A phenylalanine on a helix, with valines and methionines close by, is the landmark of this site on a response regulator from Acetobacteraceae. Acidic residues, a proline- and tyrosine-bearing loop and the start of another helix lie nearby.

The target sequence, possibly one domain of the protein: MLNGKRILVVEDEFVVSMMLEDVLTDAGAMVLGPAVSVRDALGLLDVAMLDGGVSAAVLDLRLGRENGIVVADALRKCGVPYVFTTGLGEFAELEQHEDAPVLAKPYSLRGLMQTLEKLLLDGNRFVMSPDDARQTKVPETH

The starting binder, a helical protein of 90 residues: SSSEEVEELEEGLSEEDREEVKDFVADIKERAAEGMSKSEVKKMLKDAKENPDQVVVKVAEENDPDPEEQEIVRKLLLVLLDEYLEEVEQ

A model of the two together, with the target as the first chain:
């Protein structure tokens, strides 16, 4: 479950975002947003990183005409783990984000929850210094 | 009529699934009334009708998935969204 976790949701389809909020809140999370645009998401991320932090994010790859990769760039810089969601027939180059999981819509809610739980375990390592972890992943500490 | 169609679809669902679909549509209406313009509601409903499966998965997984039940949930959801869209268009 997600008790005490702060989950940023970036999704521009109102009904899907409402569903996500419902599911995540029922799992004990605090939902940040939902944000409907890149600008909204970046603003929420900035505020949240100053006030309580962000545990993980659920990020739609397409936000209207915008590319969700811009938000993923910011999340990585903040050390926040994330999962992408994609619509039917969408394929995106994830290049520097190839290590992020991707869930195709319609994704199972169990699959979403399992992905978030895994991110929160691995994200603790990631948040602990992604650059240090990469430099020291053979020999060193978490 | 859509009232008779709704009643027949509901007979094919558990009480829990019926309540979940209806509560979800009611929640949409409540949140829309809080700040969406008529044109925003129409767009939201058209988007939801075009891609209902993510919501159907939510309802189905909360109450033990059944493929036949999932199809009835989809149909009921679409009928209720159509009813709401007609209300908005009037």
């Amino acid at each position: 479950m997600l008790n005490g976790k702060r989950i940023l949701v970036v999704e521009d389809e109102f009904v899907v975002s409402m569903m996500l909020e419902d599911v995540l809140t029922d799992a004990g999370a605090m939902v940040l947003g939902p944000a409907v645009s890149v600008r909204d998401a970046l603003g929420l991320l900035d505020v949240a990183m100053l006030d309580g932090g962000v545990s993980a994010a659920v990020l739609d790859l397409r936000l209207g005409r915008e590319n969700g990769i811009v938000v993923a760039d910011a999340l990585r810089k903040c050390g926040v783990p994330y999962v992408f969601t994609t619509g039917l027939g969408e394929f995106a180059e994830l290049e520097q984000h190839e290590d992020a999981p991707v869930l195709a819509k319609p994704y199972s809610l169990r699959g979403l929850m399992q992905t978030l739980e895994k991110l929160l375990l691995d994200g603790n390592r990631f948040v602990m210094s992604p650059d240090d972890a990469r430099q020291t992943k053979v020999p060193e500490t978490h | 009529s859509s009232s008779e169609e709704v009643e027949e679809l509901e007979e094919g669902l558990s009480e829990e699934d019926r309540e979940e679909v209806k509560d979800f549509v009611a929640d949409i209406k409540e949140r829309a009334a809080e700040g969406m313009s008529k044109s925003e509601v129409k767009k939201m409903l058209k988007d939801a009708k075009e891609n209902p499966d993510q919501v159907v998965v939510k309802v189905a997984e909360e109450n033990d998935p059944d493929p036949e039940e999932q199809e009835i949930v989809r149909k009921l959801l679409l009928v209720l969204l159509d009813e709401y869209l007609e209300e908005v268009e009037q």

All structures and effects on binding here come from computation, and none has been measured. Each mutant is made from the current lead, the best binder so far, and compared with it.

## Mutant 1: F24L

What does F24L do in the binder's second helix? Predicted binding is unchanged, so the starting design remains the current lead. The phenylalanine lies against target V15, M18 and M19, whereas leucine only grazes M18. Binder E61 gains contact with target R110. The aromatic ring appears dispensable.

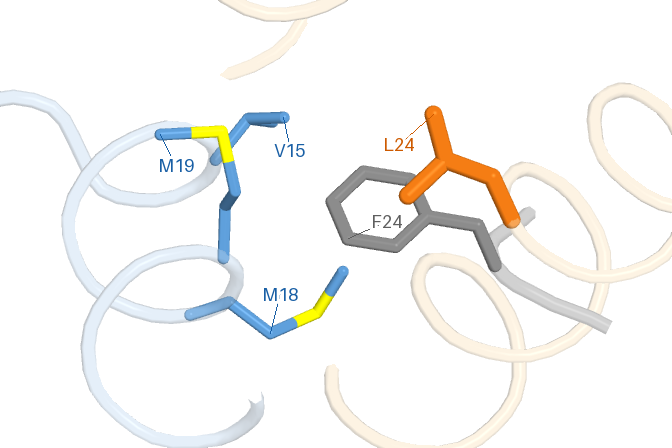
F24L beside target V15, M18 and M19, with the old side chain gray, the new one orange and target residues blue. In every panel, a dashed line is a polar contact in that particular model; a bond that most other predictions lack is treated as absent in the text.

## Mutant 2: A48S, N51T

How does the binder fare with A48S and N51T? Predicted binding is greatly reduced, and the mutant cannot be placed reliably on the target. In the lead, A48 touches target V15, and loop residue N51 brushes target E13. A hydroxyl may be unwelcome beside the nonpolar valine, but either mutation could be responsible.

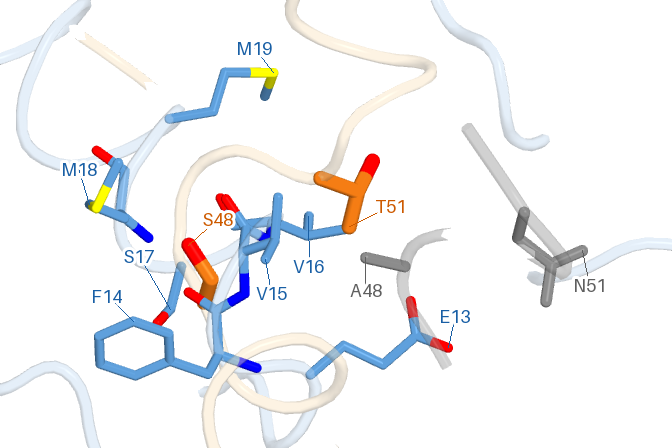
A48S and N51T overlaid on the lead's pose, near target E13, F14 and V15.

## Mutant 3: R31S, A48K, Q54E, K58L

What follows from combining R31S, A48K, Q54E and K58L? This is expected to be a far weaker binder, with no dependable bound structure. Serine cannot reproduce R31's salt bridge to target E21, and A48K introduces a charge beside target V15. Q54E alters a side chain that hydrogen-bonds to the target's Y107 backbone, while K58L shortens one that reaches target M19, V23 and L109. Their effects cannot be separated.

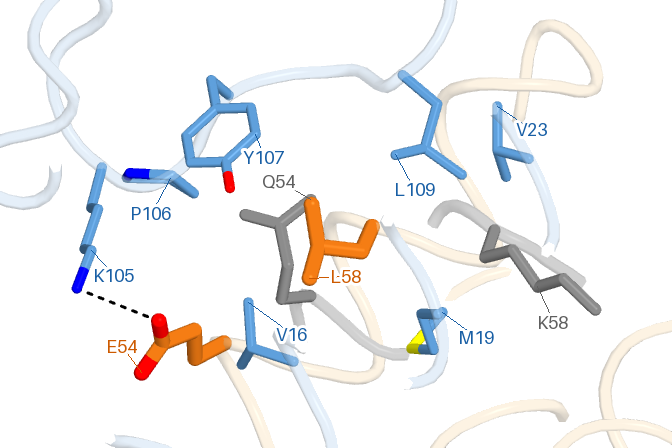
Q54E and K58L near target V16, M19, Y107 and L109.

## Mutant 4: F24N, A48Y

What about F24N with A48Y? The pair is predicted to weaken binding sharply, leaving the binding mode uncertain. Asparagine puts a polar amide where F24 covered target V15, M18 and M19. Tyrosine may also crowd the spot beside V15 that alanine occupied.

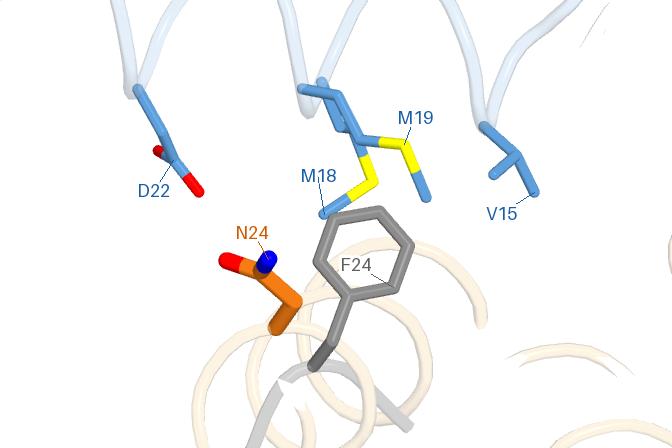
F24N near target V15, M18, M19 and D22.

## Mutant 5: K58M

What happens with K58M in the fourth helix? Predicted binding is improved, and this mutant becomes the current lead. Lysine touched target M19, V23 and L109. Methionine keeps M19 and L109, leaves V23, and reaches V16, L20 and Y107. A flexible, uncharged chain probably suits this nonpolar pocket because it fills space without burying a charge.

Nearby contacts rearrange too: binder V55 and V59 meet target V15 and M19, respectively, as A48 and Q54 lose them.

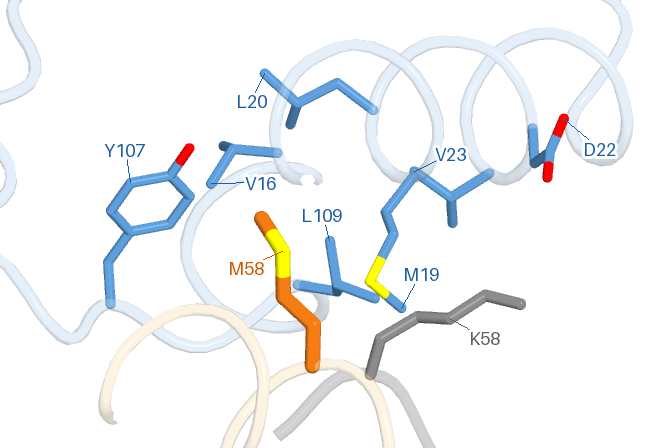
K58M among target V16, M19, L20, Y107 and L109.

## Mutant 6: M44Q

How does M44Q affect the third helix's contribution? Predicted binding stays about level, and the mutation is not kept. Methionine rests on target F14 and V15. Glutamine leaves V15 but stays against F14 and hydrogen-bonds to its backbone, while binder V59 loses target M19. The new bond may offset the lost nonpolar contact.

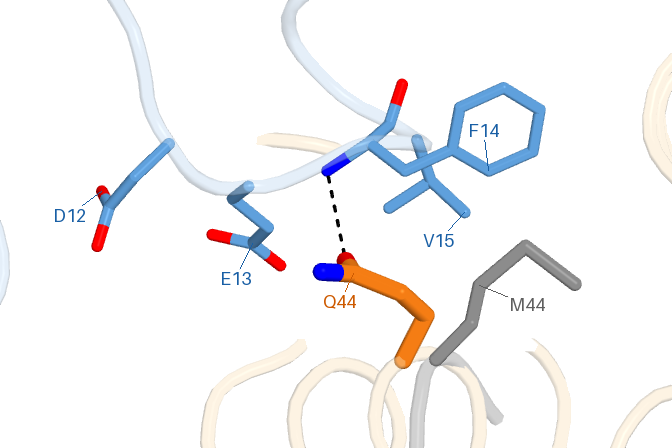
M44Q beside target F14 and V15.

## Mutant 7: D47E

Does lengthening an acid through D47E matter? Predicted binding is essentially unchanged, so the lead stands. Both side chains only skim target E13, which suggests a peripheral position. Binder M58 loses contact with target V16 at no evident cost.

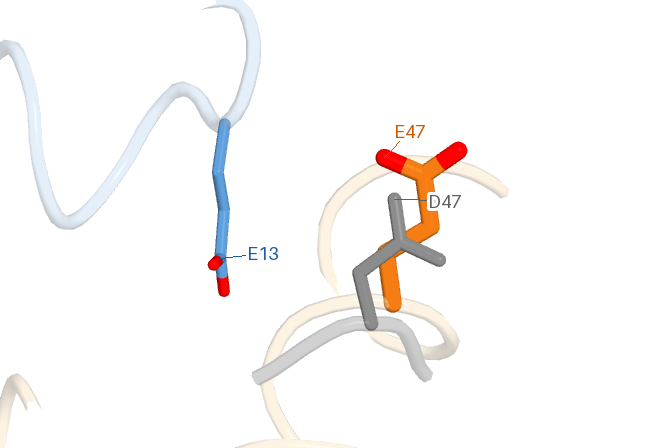
D47E near target E13.

## Mutant 8: G35L, V59A

What comes of pairing G35L with V59A? Predicted binding falls steeply, and the binder shifts on the target. G35 had no stable contact, and leucine merely grazes target F14. V59 touched target M19, whereas alanine just brushes L109. Binder V56 picks up M19, but F24 loses target V15, and Q54 loses target V16 and P106. Either the added bulk or the lost bulk could cause the shift.

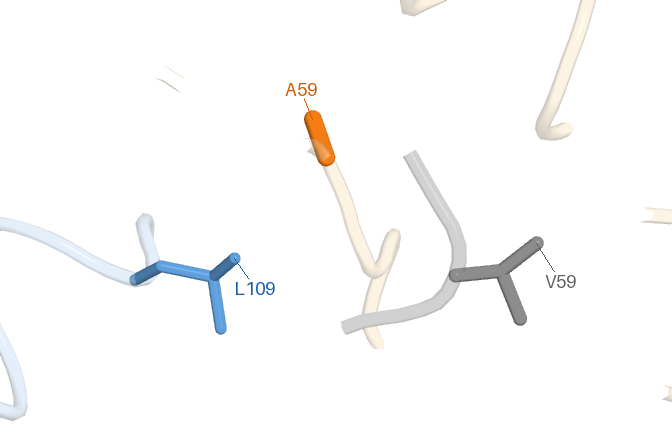
V59A near target L109, with the previous binder overlaid on the new pose.

## Mutant 9: M58S

What is the effect of M58S? The mutant is expected to be a much weaker binder, and no trustworthy complex emerges. Methionine spans the pocket formed by target V16, M19, L20, Y107 and L109. Small, polar serine would presumably leave it empty, so removing lysine's charge is not sufficient at this position.

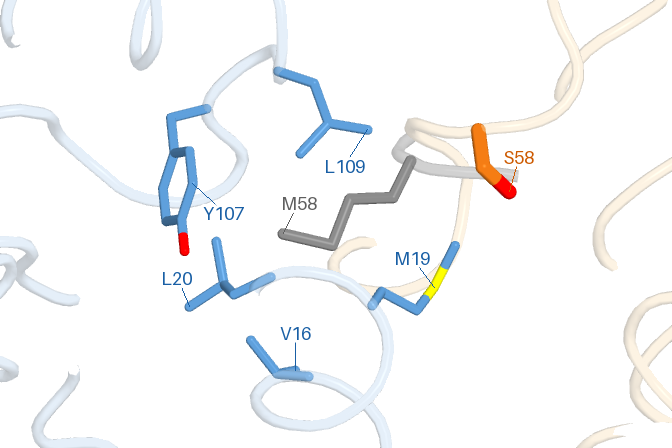
M58S overlaid on the lead's pose, among target V16, M19, L20, Y107 and L109.

## Mutant 10: M44Q, D47E, A48N, E61S

How do M44Q, D47E, A48N and E61S act together? They are predicted to weaken binding severely, and the binder's placement becomes unreliable. The first two were each neutral alone, which points toward the others without ruling out a combined effect. A48 sits at the fringe of target E13 and V15. E61 lies against target S108, L109 and R110, hydrogen-bonds to the backbone of the latter two, and forms a salt bridge with R110. Serine lacks the reach and charge to maintain that network.

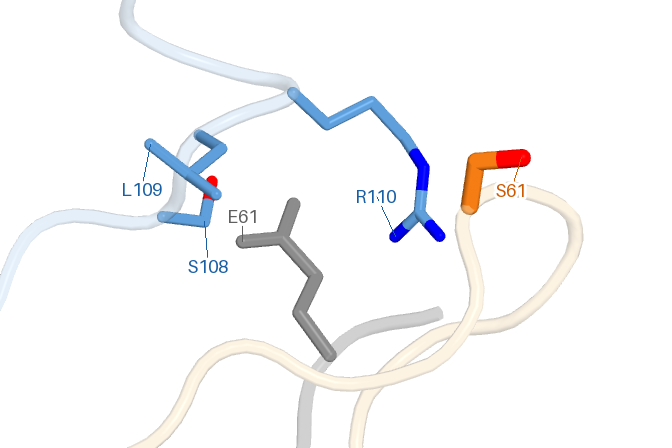
E61S overlaid on the lead's pose, beside target S108, L109 and R110.

## Mutant 11: M36I

What does M36I do in the loop after the second helix? Predicted binding is greatly reduced. Both residues touch target F14. Binder I28 loses target V15, but A48 gains it and V57 gains target S108, so the contacts do not explain the size of the drop. Isoleucine's branch next to the backbone may fit this loop poorly.

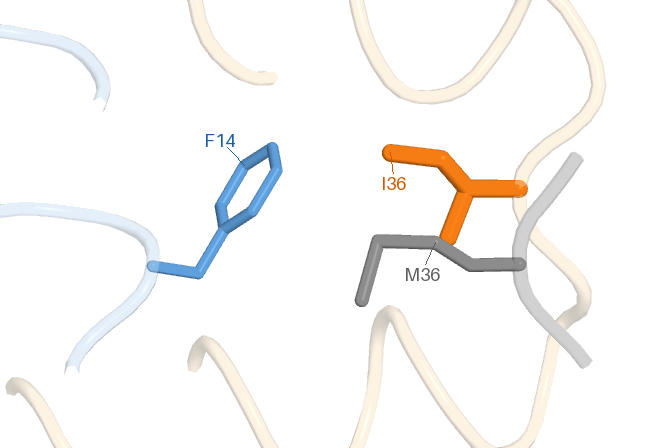
M36I beside target F14.

## Mutant 12: R31L, V57I

How does the combination of R31L and V57I compare? It is expected to be a weaker binder. Arginine touches target F14 and M18 and pairs with E21, but leucine retains only M18. Position 57 meets target P106 with either side chain. The lost salt bridge and F14 contact are the likelier cause, though neither mutation is tried alone.

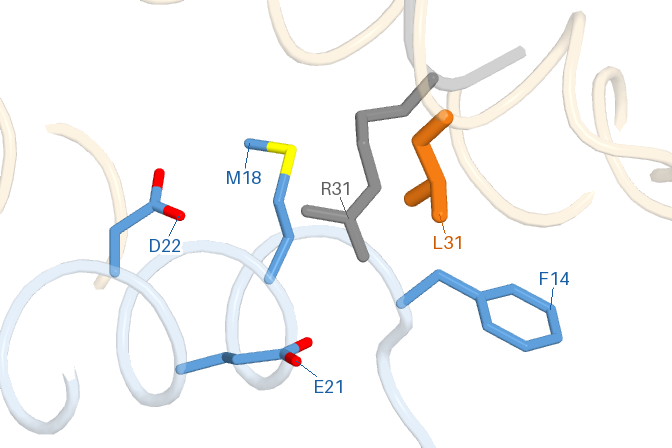
R31L near target F14, M18, E21 and D22.

## Mutant 13: A26K, M36L, K43E, V55I

What results from A26K, M36L, K43E and V55I? The set is predicted to strengthen binding, and all four pass into the current lead. Positions 26 and 43 have no lasting target contact before or after. L36 keeps methionine's contact with target F14, and I55 keeps valine's with target V15. The larger I55 may fit more snugly, but unchanged partners leave the gain unexplained. Leucine, which branches farther from the backbone than isoleucine, seems acceptable at 36.

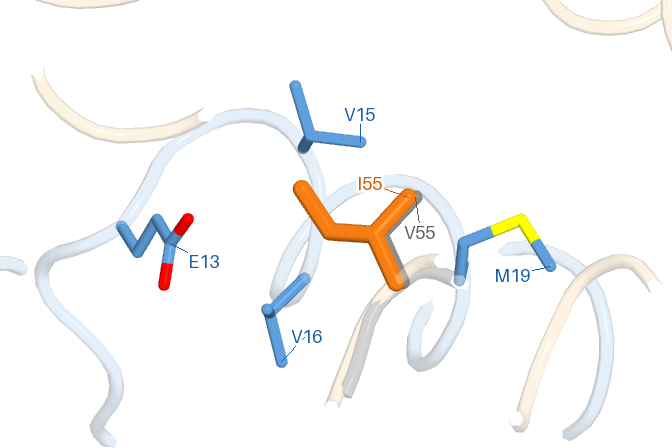
V55I near target E13, V15, V16 and M19.

## Mutant 14: R74K

Does R74K in the fifth helix make a difference? Predicted binding is about the same, and the mutation is left behind. Both residues are positive and neither engages the target consistently. Binder D53 loses contact with target P106, apparently without consequence.

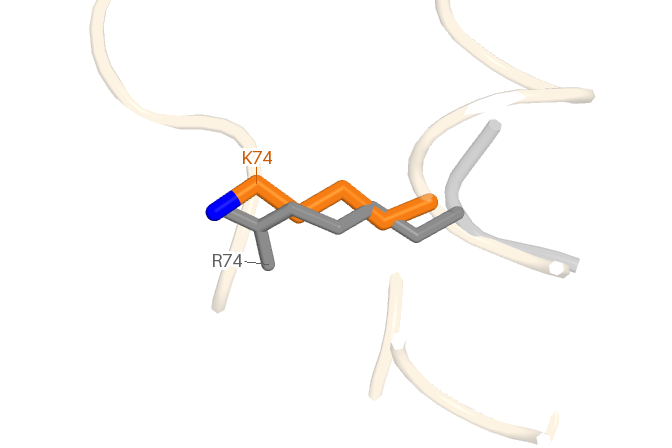
R74K, with no target residue close enough to be drawn.

## Mutant 15: F24L, V41Q

What happens when F24L accompanies V41Q? Predicted binding is improved, making this the current lead. Leucine keeps target M19 but gives up the ring's contacts with V15 and M18, and binder M44 also loses V15. Neither valine nor glutamine at 41 holds a target contact. These changes do not account for the gain. F24L was neutral in the starting design, so V41Q or the intervening mutations may matter.

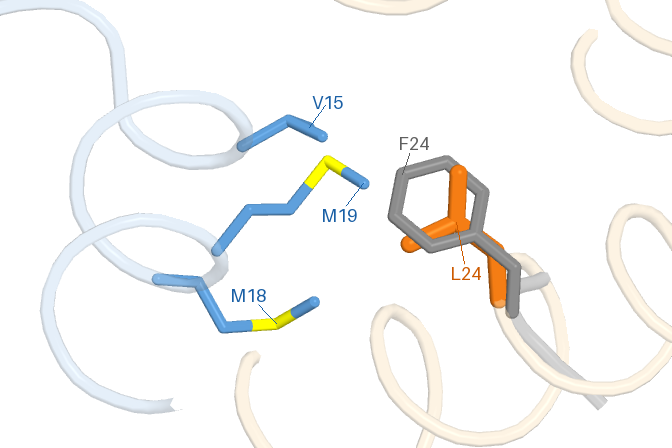
F24L beside target V15, M18 and M19.

## Mutant 16: R31I, M58Y

How do R31I and M58Y fare together? Predicted binding is much reduced. Isoleucine touches target F14 and M18 but forfeits arginine's salt bridges, now to both E21 and D22. Tyrosine keeps target M19 and L109 but loses V16, L20 and Y107, perhaps because its rigid ring cannot follow methionine into the pocket. Binder E61 also loses its salt bridge to target R110. New contacts from binder M44 to target V15 and from I55 to target M19 evidently fail to compensate.

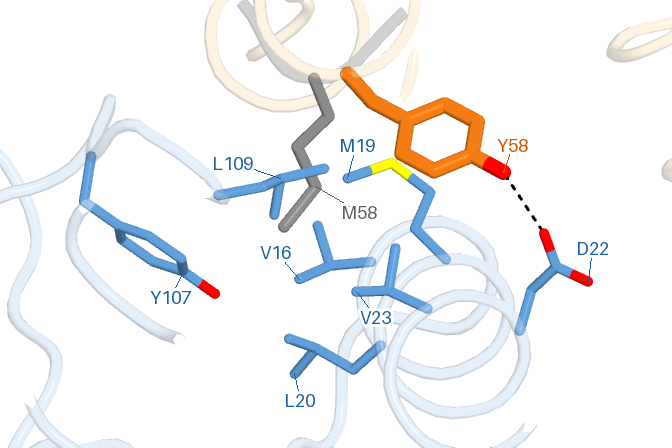
M58Y among target V16, M19, L20, Y107 and L109.

## What the target wants

The best design overall is mutant 15, carrying F24L, A26K, M36L, V41Q, K43E, V55I and K58M. Its interface is modelled with confidence, and its predicted binding is far stronger than the starting design's.

Its sequence: SSSEEVEELEEGLSEEDREEVKDLVKDIKERAAEGLSKSEQKEMLKDAKENPDQIVVMVAEENDPDPEEQEIVRKLLLVLLDEYLEEVEQ

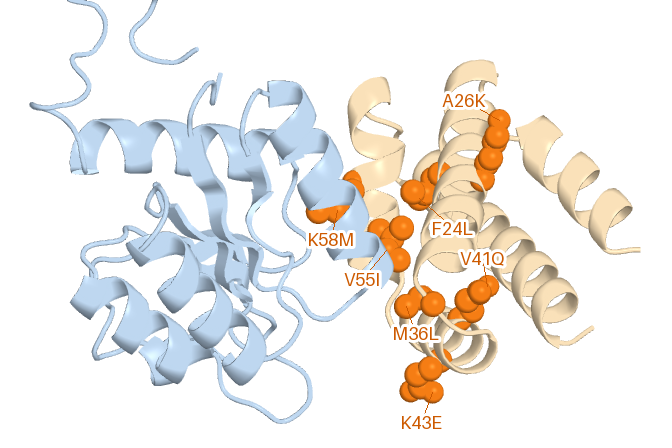
The final complex, with the target pale blue, the binder pale orange and side chains that differ from the start shown as orange spheres.

The predictions favor a nonpolar center with polar anchors around it. The clearest preference is for a long, flexible, uncharged side chain at binder position 58, where methionine fits among target V16, M19, L20, Y107 and L109. Binder L24, I28 and I55 cover target M19, M18 and V15, while A32, L36 and M44 surround target F14. Position 24 needs no ring, and 44 tolerates glutamine.

At the edges, the favored designs keep binder R31 against target E21 and D22, Q54 bonded to the target's Y107 backbone, V57 on target P106, and E61 engaging target L109 and R110. Support for these comes from modelled contacts and combined mutations.

The predictions argue most directly against serine at 58 and isoleucine at 36. They also suggest caution about removing the charge at 31 or 61, putting tyrosine at 58, pairing G35L with V59A, or replacing A48 with a polar or bulky residue, though these appear only in mutants with several changes.